Target, a bacterial DUF1905 domain-containing protein: MKLIEWEVSEDSYQEQIIIPKEIRDLAGEEGISTEVKQKTAVEILNLNTGESYSGRLAITGTNQLYLPVEIQKMLKGSGQIRIRLL

Starting antibody Fv: VH: EVQLQQSGTVLARPGTSVKMSCKASGYTYTYSTIHWVKQRPGQGLEWIGSIYLLNGITNYKQKFKGKAKLTAVTSASTAYMEVNSLTNEDSAVYYCTRQELVRASWYWGQGTLVTVSA VL: DIQMTQTTSSLSASLGDRVTIGCRASQDIKEYLNWYQQKPDGAVRLLIYYASNLHSGVPSRFSGSGSGTHFSLTISNLEQEDIGTYFCHQSLITLSTFGSGTKLEIK

Modelled complex:
Amino acid sequence: MKLIEWEVSEDSYQEQIIIPKEIRDLAGEEGISTEVKQKTAVEILNLNTGESYSGRLAITGTNQLYLPVEIQKMLKGSGQIRIRLL
Amino acid sequence: EVQLQQSGTVLARPGTSVKMSCKASGYTYTYSTIHWVKQRPGQGLEWIGSIYLLNGITNYKQKFKGKAKLTAVTSASTAYMEVNSLTNEDSAVYYCTRQELVRASWYWGQGTLVTVSA
Amino acid sequence: DIQMTQTTSSLSASLGDRVTIGCRASQDIKEYLNWYQQKPDGAVRLLIYYASNLHSGVPSRFSGSGSGTHFSLTISNLEQEDIGTYFCHQSLITLSTFGSGTKLEIK
Repeated sequence: MKLIEWEVSEDSYQEQIIIPKEIRDLAGEEGISTEVKQKTAVEILNLNTGESYSGRLAITGTNQLYLPVEIQKMLKGSGQIRIRLL
Repeated sequence: EVQLQQSGTVLARPGTSVKMSCKASGYTYTYSTIHWVKQRPGQGLEWIGSIYLLNGITNYKQKFKGKAKLTAVTSASTAYMEVNSLTNEDSAVYYCTRQELVRASWYWGQGTLVTVSA
Repeated sequence: DIQMTQTTSSLSASLGDRVTIGCRASQDIKEYLNWYQQKPDGAVRLLIYYASNLHSGVPSRFSGSGSGTHFSLTISNLEQEDIGTYFCHQSLITLSTFGSGTKLEIK
């Protein structure tokens, strides 16, 4: 089974996270849509605490995942996350 | 394929510093973290710290804060670790490892042997 | 910190045997568990990631199972090349921790 995931480490998270081109390309190869206006199933892991979120997040017109407020709260005080496309 | 090439064996005297490198060759992803692991002779693996290649953000195991310093040159896909104030307890093989951006695979460098002797 | 426990420090088996190596986490790590093989020369390679996924190029006689706090690595049809030390590794959090290792010898 292939897992499609990447890490993000930031001092401060905004409302959106870039989906790298390499990840969008590989997701397409595995039949996972990352097109604009789609909702994509994700798992987001806070690498400092082990807390996670699973759900469907919107993809914006700039190839970014939209982060709802509850996810932003989960990331508070954390600089590192891992995002998995499901 | 990503390969991790580490710098060569170091023979060092107590009280000095050593700086070693871990270069990712081939296609490189800046959205990943390089981890450093210590193994003393006949011992297990001990995590030292990590560095995120895109922006240089680091994390350290508490005992290594101030002892090890992690840096990176993102354009060269190279991470560095400097270990200061060397003692015999620092004699070890030091590995770098990284998670591949895709498939969650982990690749290991070949290790850098550091021998500290008076 | 998340402690990883491998209670068996060494294991002796014969060619062709099936062996199982256990690993326990001090707290729930879901499936964020990797298995590595360290050859006698020190080379480390990934065998299993995310508890049960076989890494590319690893023989299918290796398998991993478990979730939460209890995990196992199974090696079927042991071969001479399987000599080495096997480590589990939690990757749930960046502060990584490893099991103490299980040394496999072929008698």

The heavy chain (HC) faced the target's strand from Glu5 to Glu7 and the helix bearing Glu22, Ile23 and Leu26. The light chain (LC) covered strands carrying Glu43, Leu45, Arg82 and Arg84, and the loop at Leu47. Numbering is sequential along each chain, and residues without an HC or LC label are the target's.

Nothing was measured in a lab; structures and outcomes alike were computed. Each candidate was made from, and compared with, the best design so far, called the baseline.

The first candidate paired HC Gln99→His with LC Leu95→Thr. The glutamine, in CDR-H3, had hydrogen-bonded to Arg82, while the leucine had no stable contact. Predicted binding was about level with the baseline, which stayed. The histidine bonded to Glu5 and Glu7 and rested against Arg82, apparently an even trade, and the threonine stayed off the target.

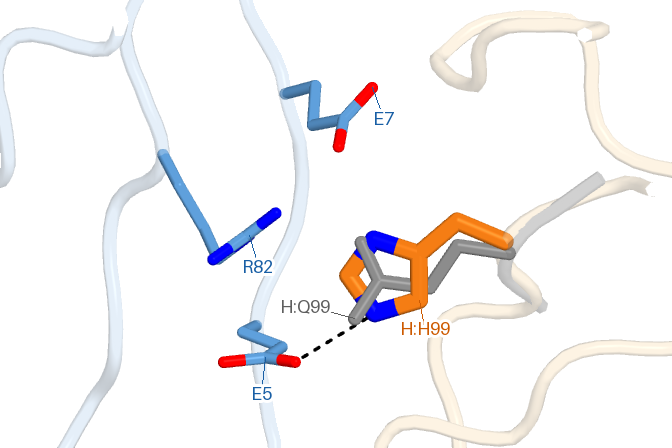
HC Gln99→His near Glu5, Glu7 and Arg82, with the old side chain gray, the new one orange and target residues blue. Each close-up shows one of several predicted models, with close polar atoms joined by dashes; a bond that most other predictions lack is treated as absent in the text.

Next came LC Lys30→Asn and LC Tyr50→His. The lysine had hydrogen-bonded to Ser52, and the CDR-L2 tyrosine had lain against Leu3 and Arg84, bonding to the latter. Under these substitutions, predicted affinity fell sharply. No reliable pose emerged, so whether the shorter side chains simply lost their reach remained unclear.

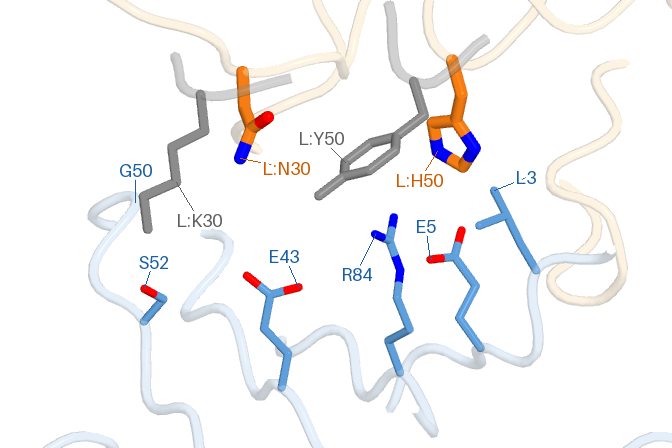
LC Tyr50→His and LC Lys30→Asn with Leu3, Ser52 and Arg84.

HC Leu101→Pro replaced a CDR-H3 residue lying against Trp6 and Ile23, while LC Glu31→Asp changed one with no lasting contact. This mutant was expected to bind more tightly and became the baseline. The proline met Ile23 and Leu26 and formed a backbone hydrogen bond with Glu5. HC Val102 and HC Arg103 reached Glu30, the arginine through a salt bridge. Proline restricts the backbone and may have set the loop in a suitable shape, though the aspartate could also have contributed.

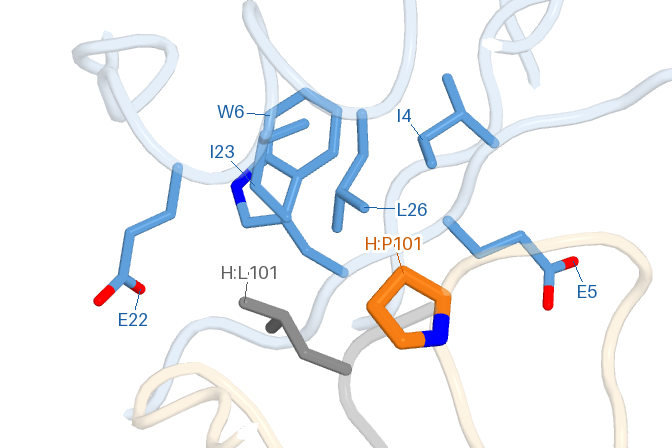
HC Leu101→Pro among Glu5, Trp6, Ile23 and Leu26.

HC Tyr31→Pro was combined with HC Val102→Met. The CDR-H1 tyrosine had touched Trp6, Pro20 and Glu22 and made a backbone bond with Glu7; the valine had touched Leu26 and Glu30. Computed binding was far below the baseline, with no dependable pose. Proline lacks both the aromatic ring and a backbone NH, and methionine may have crowded the helix, so either could have been responsible.

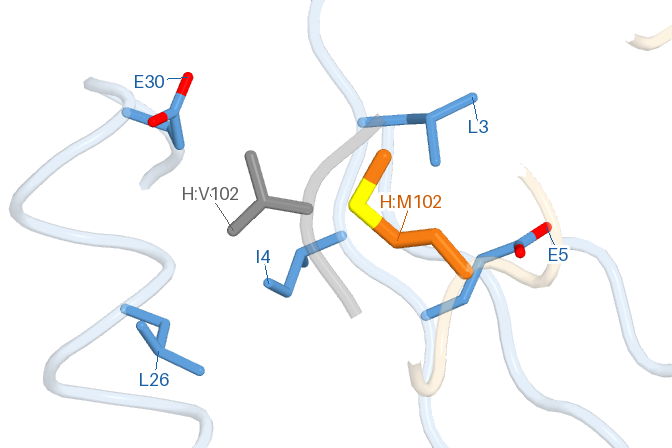
HC Val102→Met near Leu26 and Glu30, with the variant laid onto the earlier pose.

Another candidate carried HC Ile57→Asn, where CDR-H2 leaned on Ser9, and LC Ser91→His, where the CDR-L3 backbone bonded to Arg82. Predicted affinity rose, and both substitutions were carried forward. The histidine kept that backbone bond and added a side-chain bond to Arg82, while the asparagine only grazed Gln80. CDR-H1 gained contact with Glu22 and Ile23 as HC Tyr52 left Val8 and Ser9. The gain could have come from the hold on Arg82 or from this resettling.

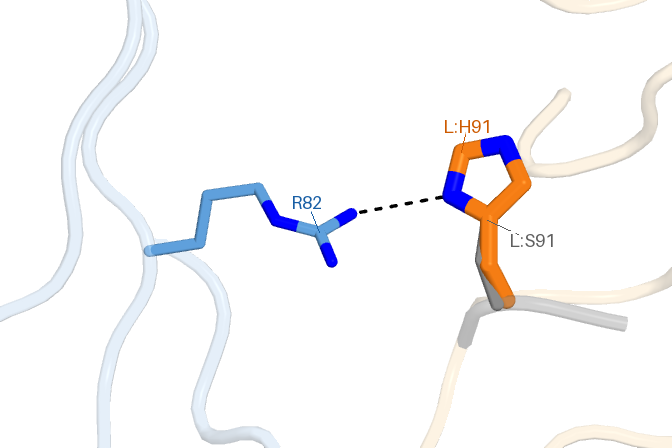
LC Ser91→His beside Arg82.

LC Tyr49→Ser and LC Tyr50→Glu exchanged neighboring aromatics. The first, a framework residue, had covered Met1 and Leu3 and bonded to the Met1 backbone; the second had covered Leu3, Glu5 and Arg84 and bonded to Glu5. The mutant was predicted to bind more strongly and became the baseline. The serine made no lasting contact, but the glutamate touched Met1 and formed a salt bridge with Arg84, which LC Asp31 gave up. A well-placed opposite charge may have suited this arginine better than a ring.

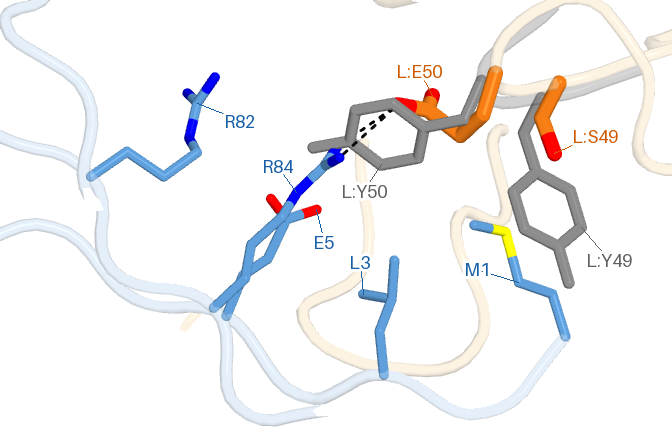
LC Tyr50→Glu and LC Tyr49→Ser near Met1, Leu3, Glu5 and Arg84.

HC Tyr31→Phe removed a hydroxyl from the ring contacting Trp6, Pro20, Glu22 and Ile23, and LC Glu50→Tyr reverted the residue paired with Arg84. Modelled binding dropped far below the baseline. The phenylalanine kept the same partners, the tyrosine returned to Leu3, Glu5 and Arg84, and LC Asp31 resumed its salt bridge. Losing the glutamate was a plausible cause, but the missing hydroxyl could not be excluded.

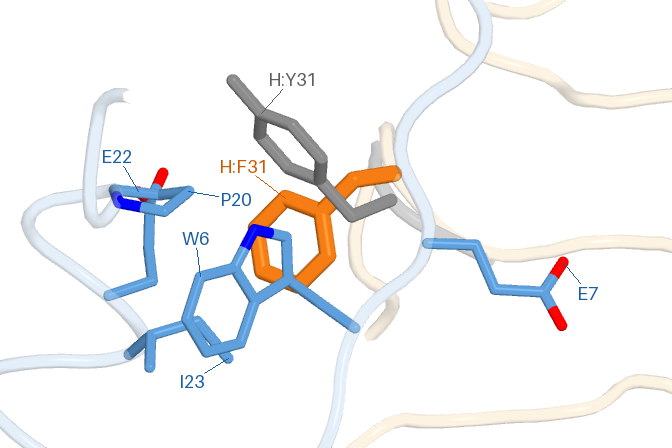
HC Tyr31→Phe with Trp6, Pro20, Glu22 and Ile23, the old binder laid onto the new pose.

In CDR-L3, LC Leu92→Met changed the residue over Leu45 and Gly50, and LC Ile93→Leu the one against Leu47. Predicted affinity held steady, and neither was kept. The methionine retained the same partners, while the new leucine moved to Thr49. This patch seemed to tolerate aliphatic side chains of similar size.

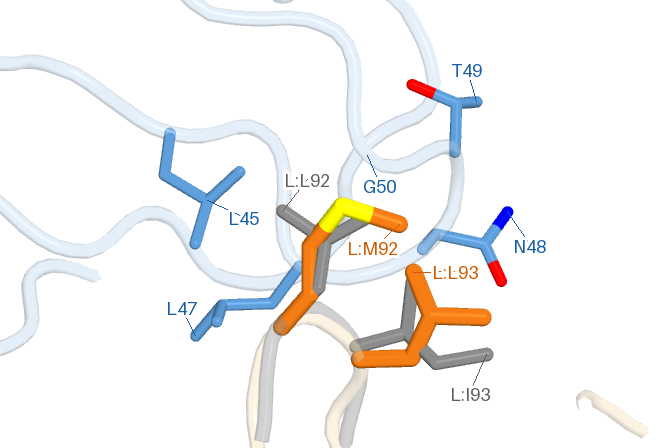
LC Leu92→Met and LC Ile93→Leu along Leu45, Leu47, Thr49 and Gly50.

HC Tyr52→Leu came with HC Ala104→Pro. The CDR-H2 tyrosine had lain on Glu7 and hydrogen-bonded to its backbone, whereas the alanine only brushed Met1 and Leu3. This mutant was expected to bind much more weakly than the baseline. Neither new residue held a contact. Leucine has no hydroxyl to offer the strand, and the added proline may have distorted CDR-H3.

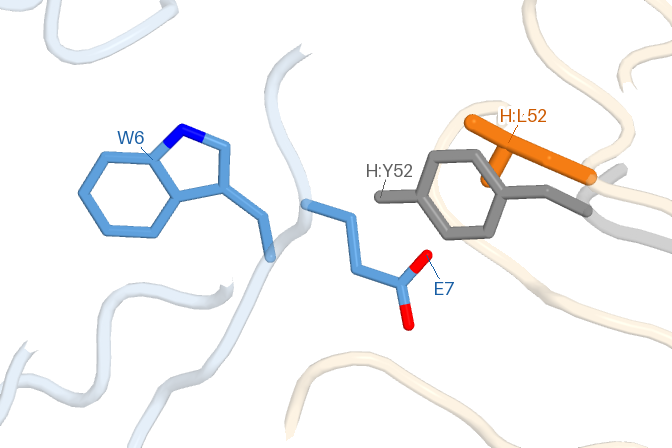
HC Tyr52→Leu near Trp6 and Glu7.

HC Pro101→Ile altered the residue whose backbone bonded to Glu5, and LC Ile93→Gln the one resting on Leu47. Predicted binding was far down on the baseline. The new isoleucine preserved the backbone bond and touched Glu5 and Leu26, but the glutamine scarcely reached Leu47. A looser loop or a polar group at a hydrophobic contact could each have been costly.

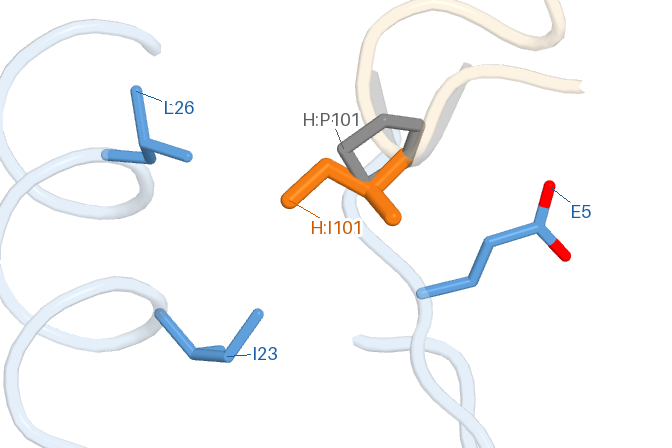
HC Pro101→Ile with Glu5, Ile23 and Leu26.

HC Tyr29→Asp replaced a ring lying on Leu26. Its companion, HC Arg103→Ile, replaced a residue with a salt bridge to Glu30 and a backbone bond to Leu3. Computed affinity fell steeply. The antibody took a different pose in which neither new residue engaged the target, perhaps because aspartate suited the acid-flanked leucine poorly and isoleucine could not pair with Glu30.

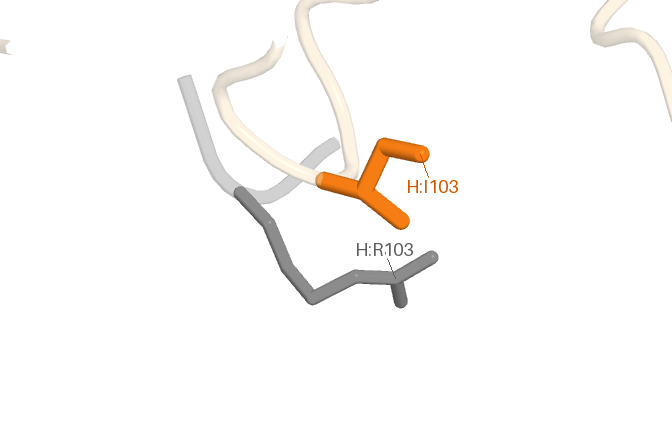
HC Arg103→Ile, with the old binder laid onto the new pose and no target residue close enough to draw.

HC Pro101→Gln, again at the Glu5 backbone contact, was joined by LC Tyr32→Leu. That CDR-L1 tyrosine had bonded to Glu43 and pressed against Leu45 and Arg84. The mutant was predicted to bind far less well, and no trustworthy pose was found. Leucine could not supply the hydroxyl for Glu43, though losing the proline may have mattered as much.

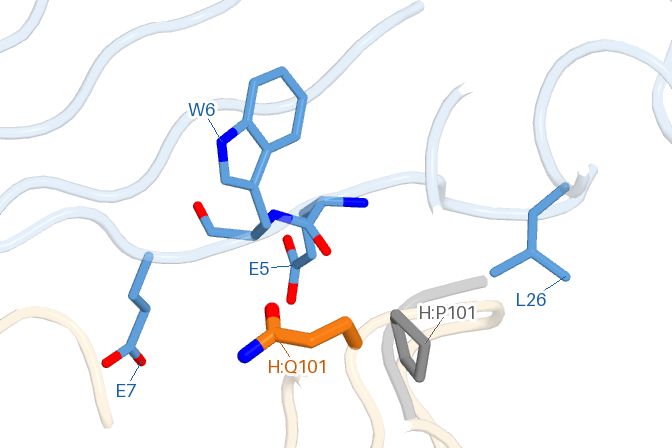
HC Pro101→Gln near Glu5, Trp6, Glu7 and Leu26.

HC Pro101→Leu restored the starting residue opposite Glu5, while LC Leu92→Phe put a ring over Leu45 and Gly50. Modelled binding was much weaker than the baseline's. The leucine kept the backbone bond and lay along Glu5, Trp6 and Glu7, and the phenylalanine retained its partners. However, the pose shifted and LC Ile93 lost Leu47, suggesting a poorer overall fit.

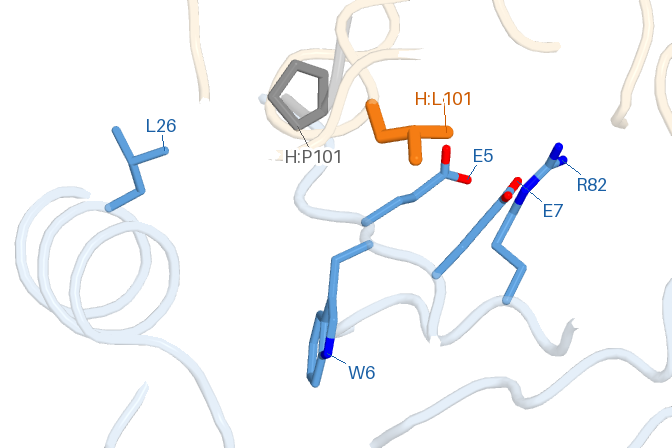
HC Pro101→Leu with Glu5, Trp6, Glu7, Leu26 and Arg82.

HC Tyr52→Asp and LC Tyr32→Lys put charges in place of the tyrosines bonded to the Glu7 backbone and to Glu43, respectively. Predicted affinity plunged, and the complex could not be modelled with confidence. Aspartate beside Glu7 and lysine beside Arg84 risked repulsion. More simply, both positions had again lost a ring and its hydroxyl.

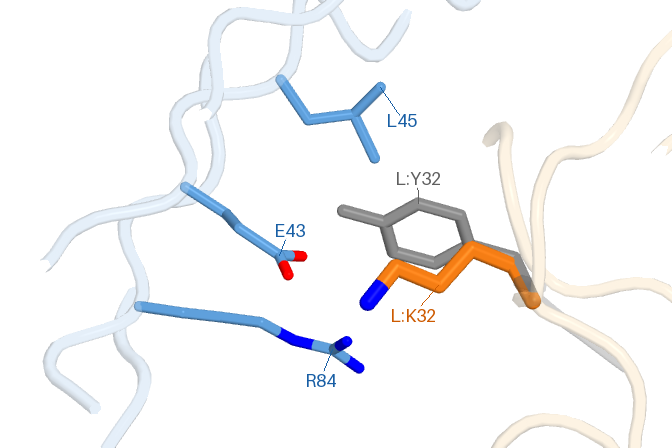
LC Tyr32→Lys near Glu43, Leu45 and Arg84, with the variant laid onto the earlier pose.

HC Glu100→Leu changed a residue that only skimmed Glu5, and LC Leu92→Phe revisited the contact with Leu45 and Gly50. This mutant was expected to bind less tightly than the baseline. The contacts were essentially unchanged and did not explain the decline. Both candidates with this phenylalanine fared worse, hinting that the ring was too bulky, although it was never tried alone.

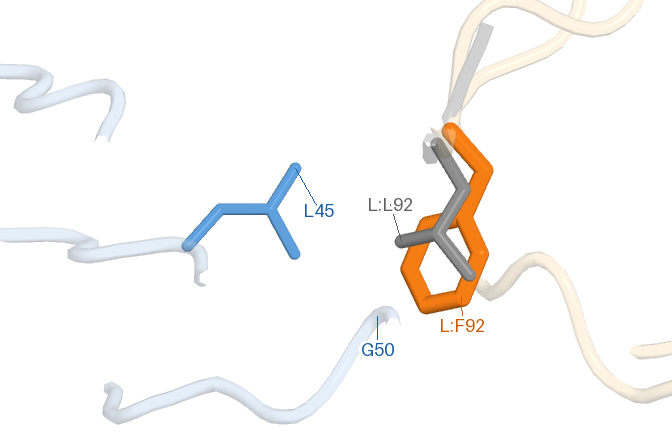
LC Leu92→Phe over Leu45 and Gly50.

HC Pro101→Leu, at the backbone bond to Glu5, was also paired with HC Ala104→Gly, at the light contact with Met1 and Leu3. Computed binding was far below the baseline. The leucine spread across Glu5, Trp6, Glu7 and Arg82 but lost the backbone bond, and the glycine just grazed Leu3. Both substitutions allow more backbone freedom, which may have unsettled CDR-H3.

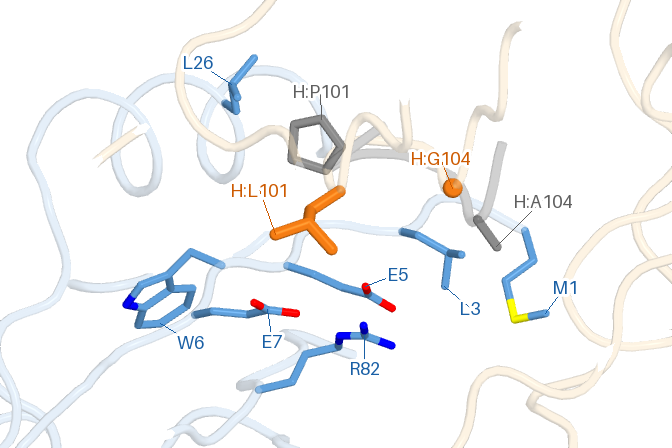
HC Pro101→Leu and HC Ala104→Gly near Leu3, Glu5, Trp6, Glu7 and Arg82.

The best design, predicted with a confident interface to bind far better than the start, carried HC Ile57→Asn, HC Leu101→Pro, LC Glu31→Asp, LC Tyr49→Ser, LC Tyr50→Glu and LC Ser91→His.

Final sequence: VH: EVQLQQSGTVLARPGTSVKMSCKASGYTYTYSTIHWVKQRPGQGLEWIGSIYLLNGNTNYKQKFKGKAKLTAVTSASTAYMEVNSLTNEDSAVYYCTRQEPVRASWYWGQGTLVTVSA VL: DIQMTQTTSSLSASLGDRVTIGCRASQDIKDYLNWYQQKPDGAVRLLISEASNLHSGVPSRFSGSGSGTHFSLTISNLEQEDIGTYFCHQHLITLSTFGSGTKLEIK

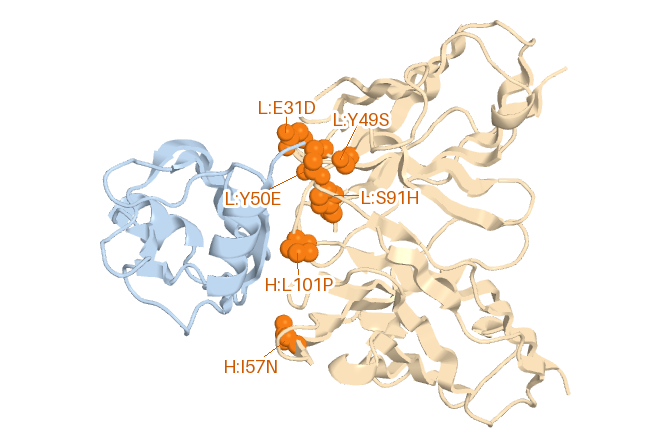
The final complex, with the target pale blue, the binder pale orange and side chains differing from the start as orange spheres.

Because substitutions came in pairs, preferences at single positions remained inferences. The predictions favored a CDR-H3 that bonded backbone to backbone with Leu3 and Glu5, using a rigid HC Pro101, a compact HC Val102 against Leu26 and a positive HC Arg103 toward Glu30. They favored tyrosines at HC 29 and 31 against the helix, HC 52 at Glu7, and LC 32 between Glu43, Leu45 and Arg84. They also favored an acid at LC 50 facing Arg84, accompanied by serine at LC 49, and medium-sized aliphatic residues at LC 92 and 93 over Leu45 and Leu47. Histidine at LC 91 accompanied a gain, though its bond to Arg82 did not persist in the final model.

The predictions argued against replacing that proline or those tyrosines, removing the charges facing Glu30 and Arg84, or putting a bulky ring at LC 92 or a polar side chain at LC 93.